Q: What surface of the target does this nanobody cover?

A: The target is a MoaD family protein, and the nanobody lies across a helical patch and its neighbouring loops. All structures and effects discussed here are computed predictions of that interface, not measurements.

Q: The target sequence is: MRNSRSWVCKMPRGGWLGMMGLNEGKDSMVTISVVFQGNYRLLTGQGRVEIQLPQGSSVNDLIAYLADRYGGDLRDQLIDPGTGKVWSLMALAVNGKILNSVEKFSLILKTGDEVLFLPPALGG

The starting nanobody is: QVQLQESGGGLVQAGGSLRLSCAASGGISSINIMAWFRQAPGKAREFAAGIRWFTGITDYEDSVKGRFTISRDNAKNTMYLQMNSLKPEDTAVYYCAADDSLYRLKDLTEDTVAYWGKGTQVTVSS

This is the structural model for those sequences.
């Protein structure tokens, strides 16, 4: 499968900008599986999507990414427009473990993590 | 407490280029967004370019799009603004800004931003 040809020879003209020059940790991406249940599925039109984020990205970074990608209806479900922060009662699961406090959303994600967006529990 | 220090401002002729830097220090682990705002004489401080710190997603005010490029170096906790094809209307004090919110980048306003630098003057002569 792997060829001995140098990948550098296939860089597109003008597509390379200053060669990254960064080590693996800086350019490394993690792949996160995101699962949408209930109203989240309706708002995104998807039950599952794979998302790539830079290494070191947190649950909060994923939420910002999803809000940017899917637009205002999803954003309003995730982020309080009055504070610019995740709704205080937001809950989701990472690898089957519920994060029931928004302070836990600083958790750093890694490749293979599955993040499940749960419908609001009550009143929601 | 987050502290922001801009550098790289100055006088340049129209059509020229400048590169601004903003070094961040203090409690920077809580920062989600960094941005450049600019304030022309007699005007409000207005969003010019922003970046989500960890994901690298960027956005630009329309009048600078294609001419300005925001970037960051996470290892140095430093944000940059490369300004090309400068015009006299780009003359302003440029402020580094940082915030811990998840607002859309273009929705940032002077009133929503938590931390500011002291500003650096950019003057573009015709």
């Amino acid at each position: 499968m792997r060829n001995s040809r140098s990948w550098v020879c296939k860089m597109p003209r003008g597509g390379w900008l200053g060669m990254m020059g960064l080590n693996e940790g800086k350019d490394s991406m993690v792949t996160i599986s995101v699962v949408f249940q209930g109203n989240y599925r309706l708002l995104t039109g998807q039950g599952r999507v794979e998302i790539q984020l830079p290494q070191g990205s947190s649950v909060n970074d994923l939420i910002a990414y999803l809000a940017d990608r899917y637009g205002g209806d999803l954003r309003d479900q995730l982020i309080d427009p009055g504070t610019g922060k995740v709704w205080s009662l937001m809950a989701l699961a990472v690898n089957g473990k519920i994060l029931n406090s928004v302070e836990k959303f600083s958790l750093i994600l890694k490749t293979g993590d599955e993040v499940l967006f749960l419908p609001p529990a009550l009143g929601g | 407490q987050v502290q922001l220090q801009e550098s790289g401002g100055g006088l340049v002729q129209a059509g020229g280029s400048l590169r601004l830097s903003c070094a961040a220090s203090g409690g920077i682990s809580s920062i989600n967004i960094m941005a450049w705002f600019r304030q022309a004489p007699g005007k409000a401080r207005e969003f010019a370019a922003g970046i989500r710190w960890f994901t690298g997603i960027t956005d630009y005010e329309d009048s600078v799009k294609g001419r300005f490029t925001i970037s960051r170096d996470n290892a140095k906790n430093t944000m940059y603004l490369q300004m090309n094809s400068l015009k006299p209307e780009d003359t302003a004090v440029y402020y580094c800004a940082a915030d811990d919110s998840l607002y859309r980048l273009k929705d940032l306003t002077e009133d929503t931003v938590a931390y500011w630098g002291k500003g650096t003057q950019v003057t573009v002569s015709s």

How do they meet?

A: With each chain numbered sequentially, the binder's CDR2 loop faces target Asp61, Ala64, Tyr65 and Asp68. Its CDR3 loop meets target Arg75 and the loop from Ile79 to Lys85. Each round makes a substitution in the parent, the best design so far, which is replaced only when a variant ranks higher.

Q: What happens with Thr55 to Leu in CDR2?

A: Predicted binding is improved, and this becomes the parent. Threonine only grazes the target, whereas leucine packs against target Asp61 and Tyr65, probably filling the space better. The binder also shifts, bringing its Phe54 against target Pro54, Gly56 and Ser57.

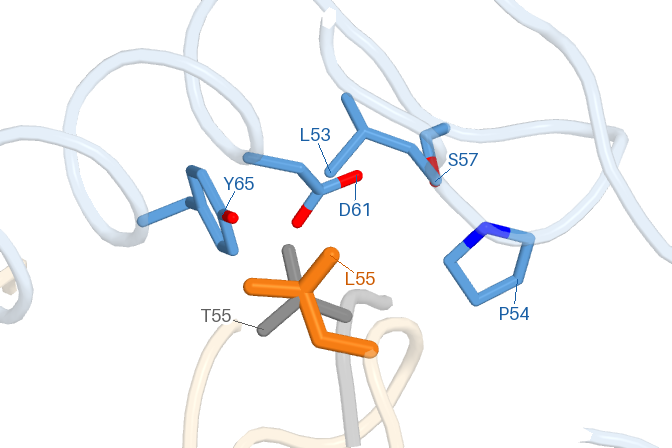
Thr55 to Leu, with the old side chain gray, the new one orange, and target residues including Asp61 and Tyr65 blue. Each close-up shows one of several predicted models, with close polar atoms joined by dashes; the text goes by what most predictions agree on, which may be fewer bonds.

Q: And Tyr103 to Arg in CDR3?

A: It ranks about level, so tyrosine stays. Tyrosine lies along the target loop, hydrogen bonding to the backbone of Pro81, Gly82 and Gly84. Arginine keeps the Gly82 bond and packing against Gly84, which apparently suffices.

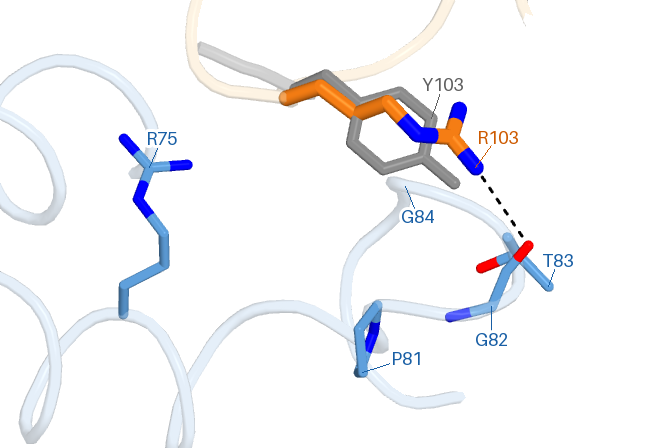
Tyr103 to Arg, with target Arg75 and Pro81 through Gly84.

Q: What about Ser101 to Thr, also in CDR3?

A: Predicted binding is essentially unchanged. Serine rests against target Gly84, which threonine only brushes. Binder Leu102 gains contact with target Lys85 while binder Phe54 loses its recently gained packing, so the changes may offset each other.

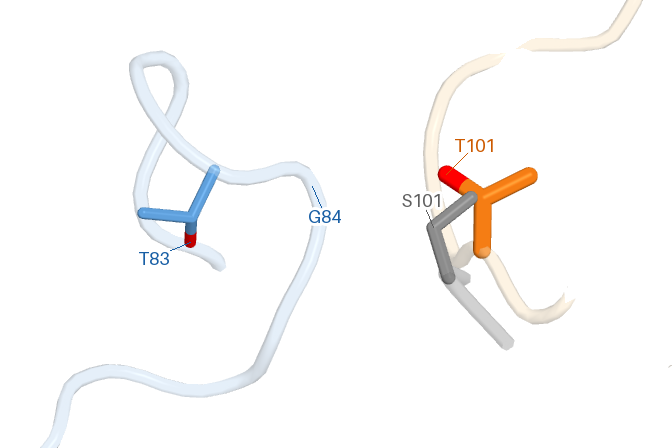
Ser101 to Thr, with target Thr83 and Gly84.

Q: How does Leu55 to Asn fare?

A: It brings a large predicted loss. Leucine packs against target Asp61 and Tyr65, but the asparagine variant cannot be placed reliably on the target. The side chains are similar in size, suggesting that nonpolar character matters here.

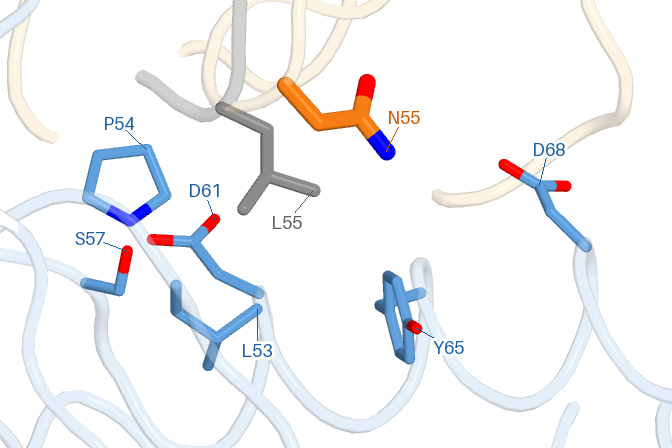
Leu55 to Asn, with target residues including Asp61, Tyr65 and Asp68.

Q: What does Ile57 to Asp do in CDR2?

A: It is expected to hurt. In the current parent, isoleucine lies against target Trp7. Aspartate instead sits near target Asp68, where the negative charges probably repel. Binder Arg52 and Phe54 also lose some packing.

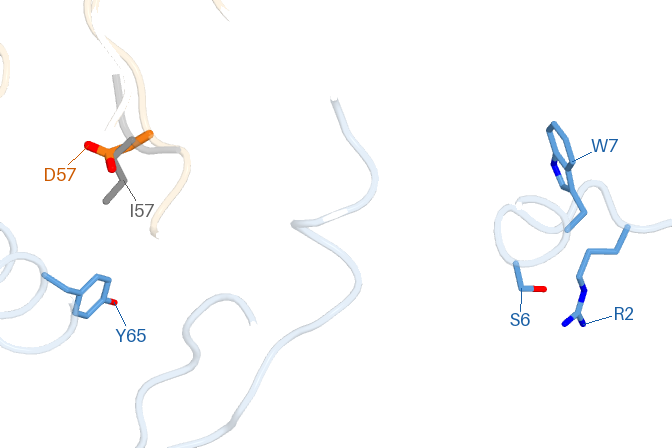
Ile57 to Asp, with target Arg2, Ser6, Trp7 and Tyr65.

Q: And Ser101 to Gln?

A: That ranks far lower. Serine fits against target Gly84, while glutamine leaves the binder without a dependable predicted position. There may be too little room for a long side chain so near the target backbone.

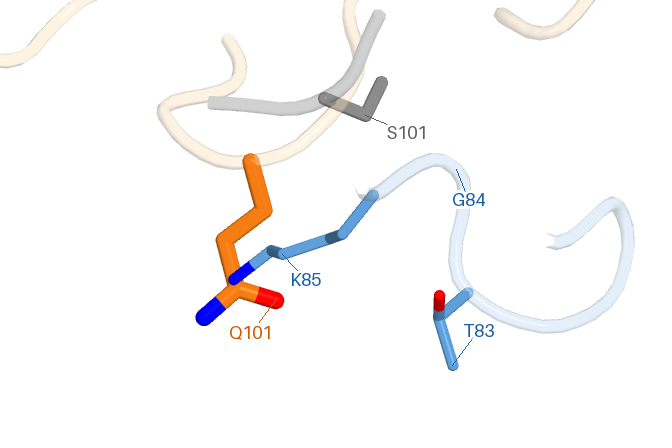
Ser101 to Gln, laid onto the parent's pose, with target Thr83, Gly84 and Lys85.

Q: What comes of Arg52 to Lys in CDR2?

A: Predicted affinity is much lower. Both residues form a salt bridge with target Asp68 and sit near the like-charged Arg75, but lysine loses the packing against target Ala64. Binder Phe54 loses contacts too, although binder Leu102 now reaches Ala64. Charge alone seems insufficient, and arginine's reach and flat end may help seat the loop.

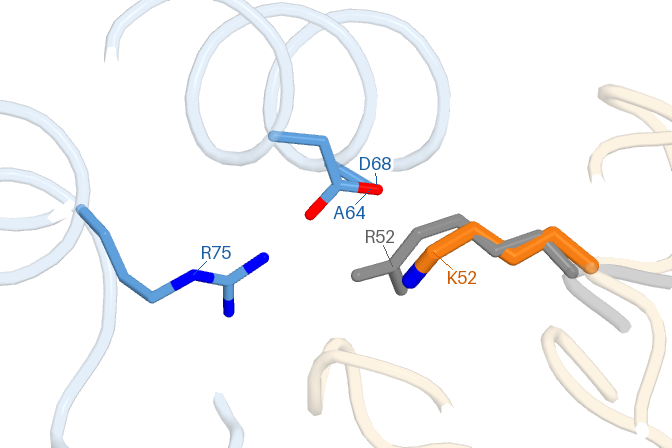
Arg52 to Lys, with target Ala64, Asp68 and Arg75.

Q: How about Leu55 to Ala?

A: Predicted binding is sharply reduced. Alanine still meets target Asp61 but no longer reaches Tyr65, and binder Phe54 loses target Pro54 and Gly56. The position appears to need bulk as well as nonpolar character.

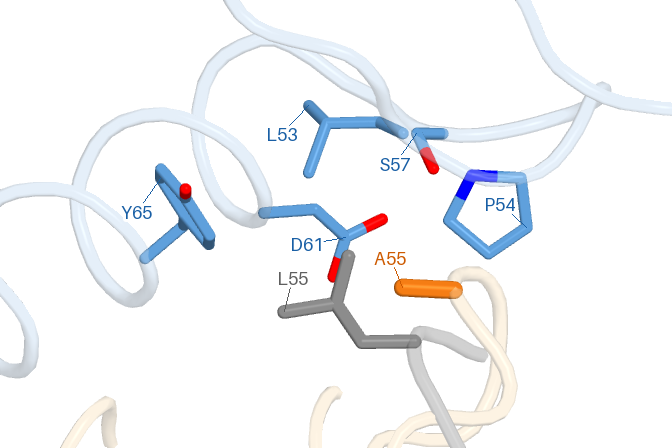
Leu55 to Ala, with target residues including Pro54, Asp61 and Tyr65.

Q: What happens with Tyr103 to Pro?

A: It is expected to hurt badly. Tyrosine's hydrogen bonds and packing along the target loop give way to glancing contact with Arg75 and Gly84. Unlike tyrosine or arginine, proline cannot donate a hydrogen bond, and its rigid ring may also distort CDR3.

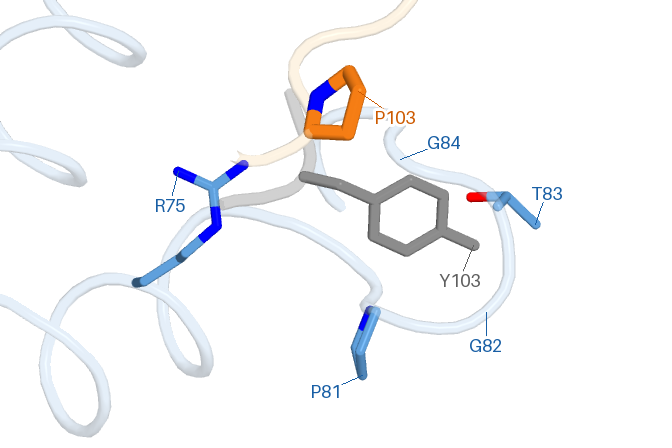
Tyr103 to Pro, with target Arg75 and Pro81 through Gly84.

Q: And Leu55 to His?

A: This ranks far below the parent. No trustworthy arrangement emerges to compare with leucine's packing against target Asp61 and Tyr65. Histidine has bulk, but its flat, polar ring is presumably a poor match.

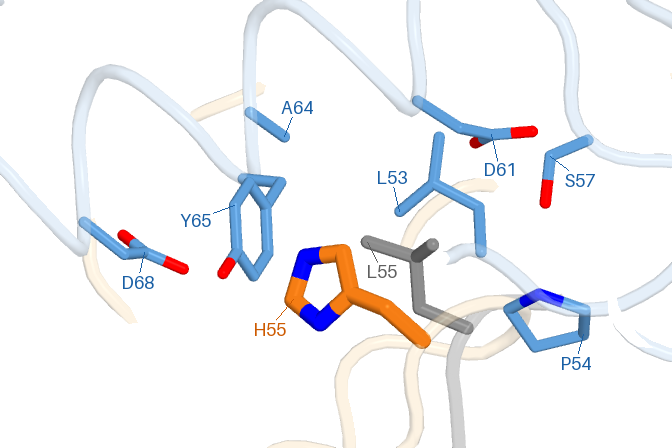
Leu55 to His, with target residues including Asp61, Ala64 and Tyr65.

Q: What does Leu102 to Tyr do in CDR3?

A: There is no clear predicted gain or loss. Both residues pack against target Ile79 and use their own backbone to hydrogen bond with target Arg75 and Gly84, which may explain the tolerance. Tyrosine also reaches target Asn60 and Ala64, but binder Arg52 gives up its Ala64 contact.

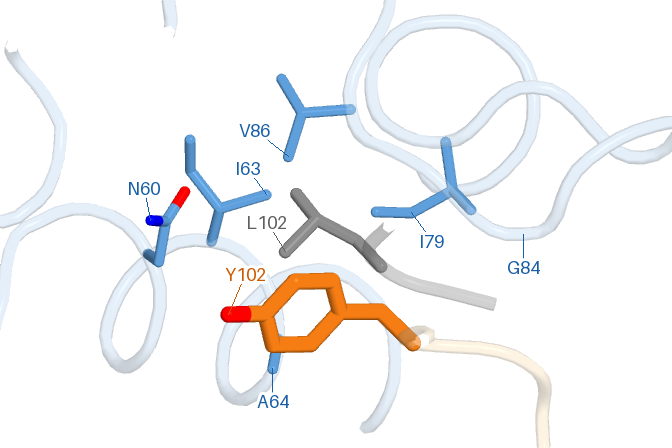
Leu102 to Tyr, with target residues including Asn60, Ala64, Ile79 and Gly84.

Q: How does Ile57 to Thr fare?

A: It ranks higher and joins Leu55 in the new parent. Isoleucine's packing against target Trp7 is replaced by faint contact with Asp68 as the binder shifts. These contacts do not explain the gain.

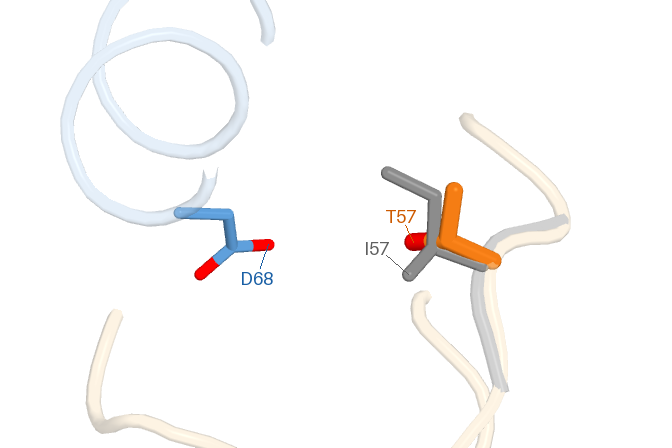
Ile57 to Thr, with the old binder laid onto the new pose and target Asp68 shown.

Q: What about Thr57 to Lys?

A: Predicted affinity is lower, so threonine stays. Lysine packs against target Asp68 and forms a salt bridge with it, where threonine hardly makes contact. That looks favorable, so the cause is unclear, though lysine might compete with binder Arg52 for the same partner.

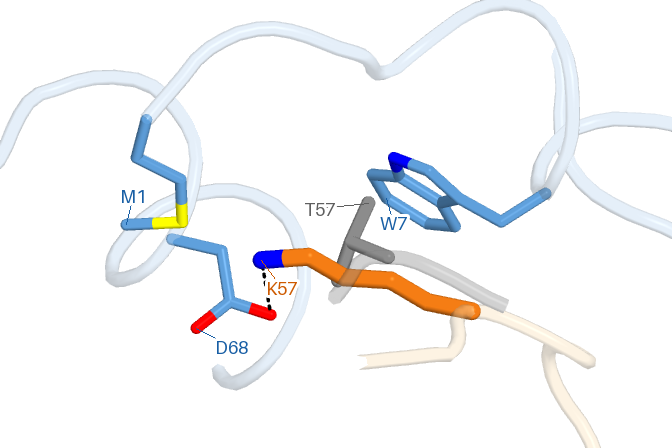
Thr57 to Lys, with target Met1, Trp7 and Asp68.

Q: And Asp100 to Glu in CDR3?

A: Predicted binding holds about steady. Aspartate forms a salt bridge with target Lys85, while the longer glutamate only skims it. The bridge may contribute little.

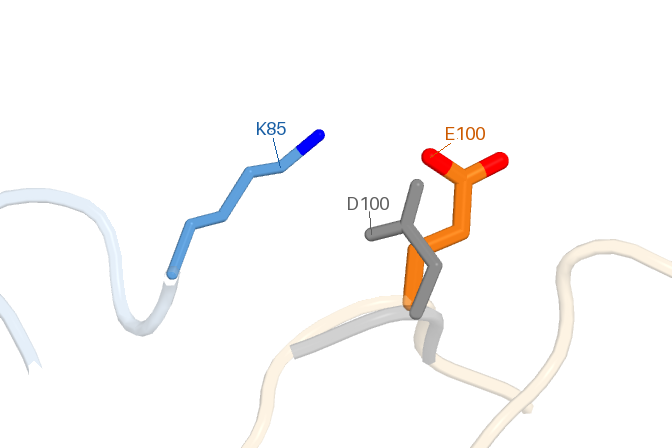
Asp100 to Glu, with target Lys85.

Q: What comes of Phe54 to Val in CDR2?

A: It gives a predicted gain and is carried forward. In the Thr57 parent, phenylalanine packs against target Arg5 and Gly56, and its backbone hydrogen bonds to Trp7. Valine instead settles against target Ser57 and Asp61. The smaller branched side chain may fit better beside the patch that binder Leu55 covers.

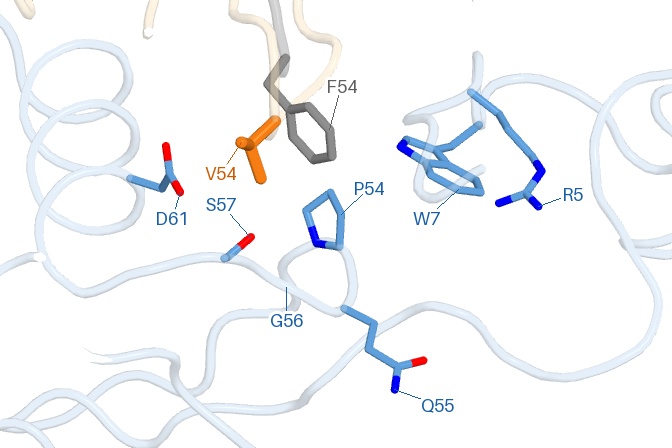
Phe54 to Val, with target residues including Arg5, Trp7, Gly56, Ser57 and Asp61.

Q: How about Asp100 to Leu?

A: It ranks alongside the parent. The salt bridge to target Lys85 disappears, and leucine finds no lasting contact. As with glutamate, the bridge seems dispensable, as ion pairs exposed to water often are.

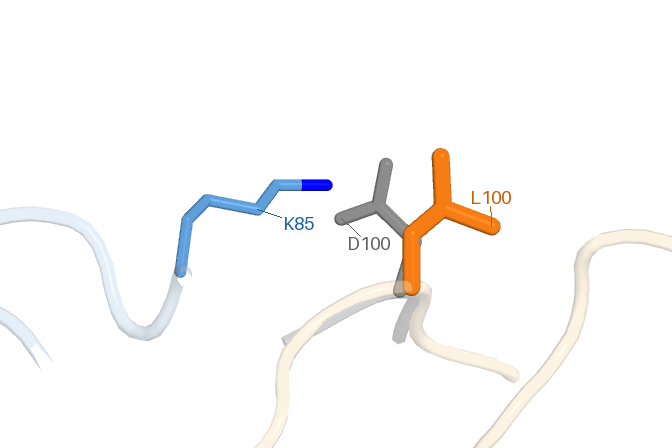
Asp100 to Leu, with target Lys85.

Q: What does binder Gly56 to His do in CDR2?

A: Predicted affinity is about the same. Neither residue engages the target consistently, so the added ring probably has little to do at the interface.

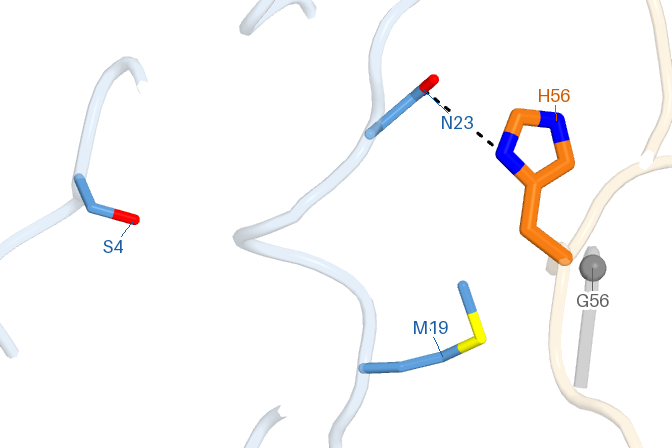
Binder Gly56 to His, with target Ser4, Met19 and Asn23.

Q: And Leu55 to Thr in the current parent?

A: Predicted binding is reduced, so leucine stays. Packing against target Asp61 and Tyr65 gives way to light contact with Leu53, Pro54 and Asp61. Leucine's advantage thus persists alongside binder Val54 and Thr57.

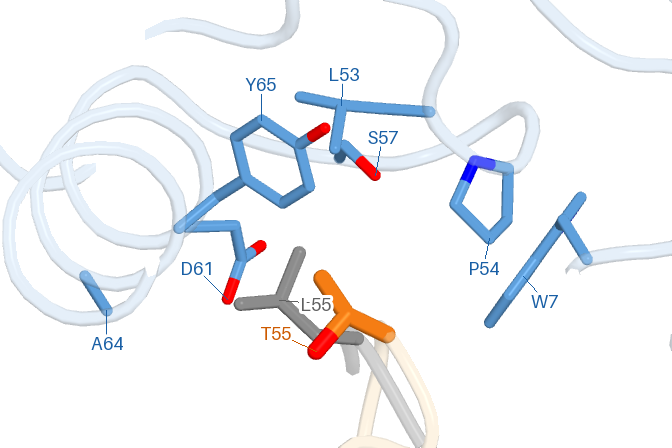
Leu55 to Thr, with target residues including Leu53, Pro54, Asp61 and Tyr65.

Q: Which design ranks highest overall?

A: The one combining Thr55 to Leu, Ile57 to Thr and Phe54 to Val, all in CDR2. It ranks far above the start, and its interface is predicted with confidence.

Its sequence is: QVQLQESGGGLVQAGGSLRLSCAASGGISSINIMAWFRQAPGKAREFAAGIRWVLGTTDYEDSVKGRFTISRDNAKNTMYLQMNSLKPEDTAVYYCAADDSLYRLKDLTEDTVAYWGKGTQVTVSS

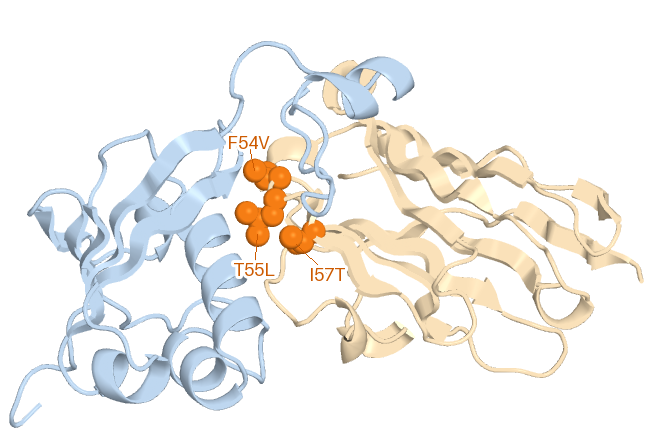
The final complex, with the target pale blue, the binder pale orange, and the substituted Val54, Leu55 and Thr57 side chains as orange spheres.

Q: What does this target want from a binder?

A: In CDR2, the predictions favor branched nonpolar side chains: Leu55 against target Asp61 and Tyr65, and Val54 against target Ser57 and Asp61. They also favor Arg52, which pairs with target Asp68 while packing against Ala64, and a small, neutral threonine at binder position 57.

In CDR3, they favor a small residue at 101 beside target Gly84, leucine or tyrosine at 102 against target Ile79, and a long hydrogen bond donor, tyrosine or arginine, at 103 to reach the target loop's backbone. Binder positions 56 and 100 tolerate the substitutions tried. The choices predicted to hurt the binder are small or polar residues at 55, lysine at 52, either charge at 57, glutamine at 101 and proline at 103.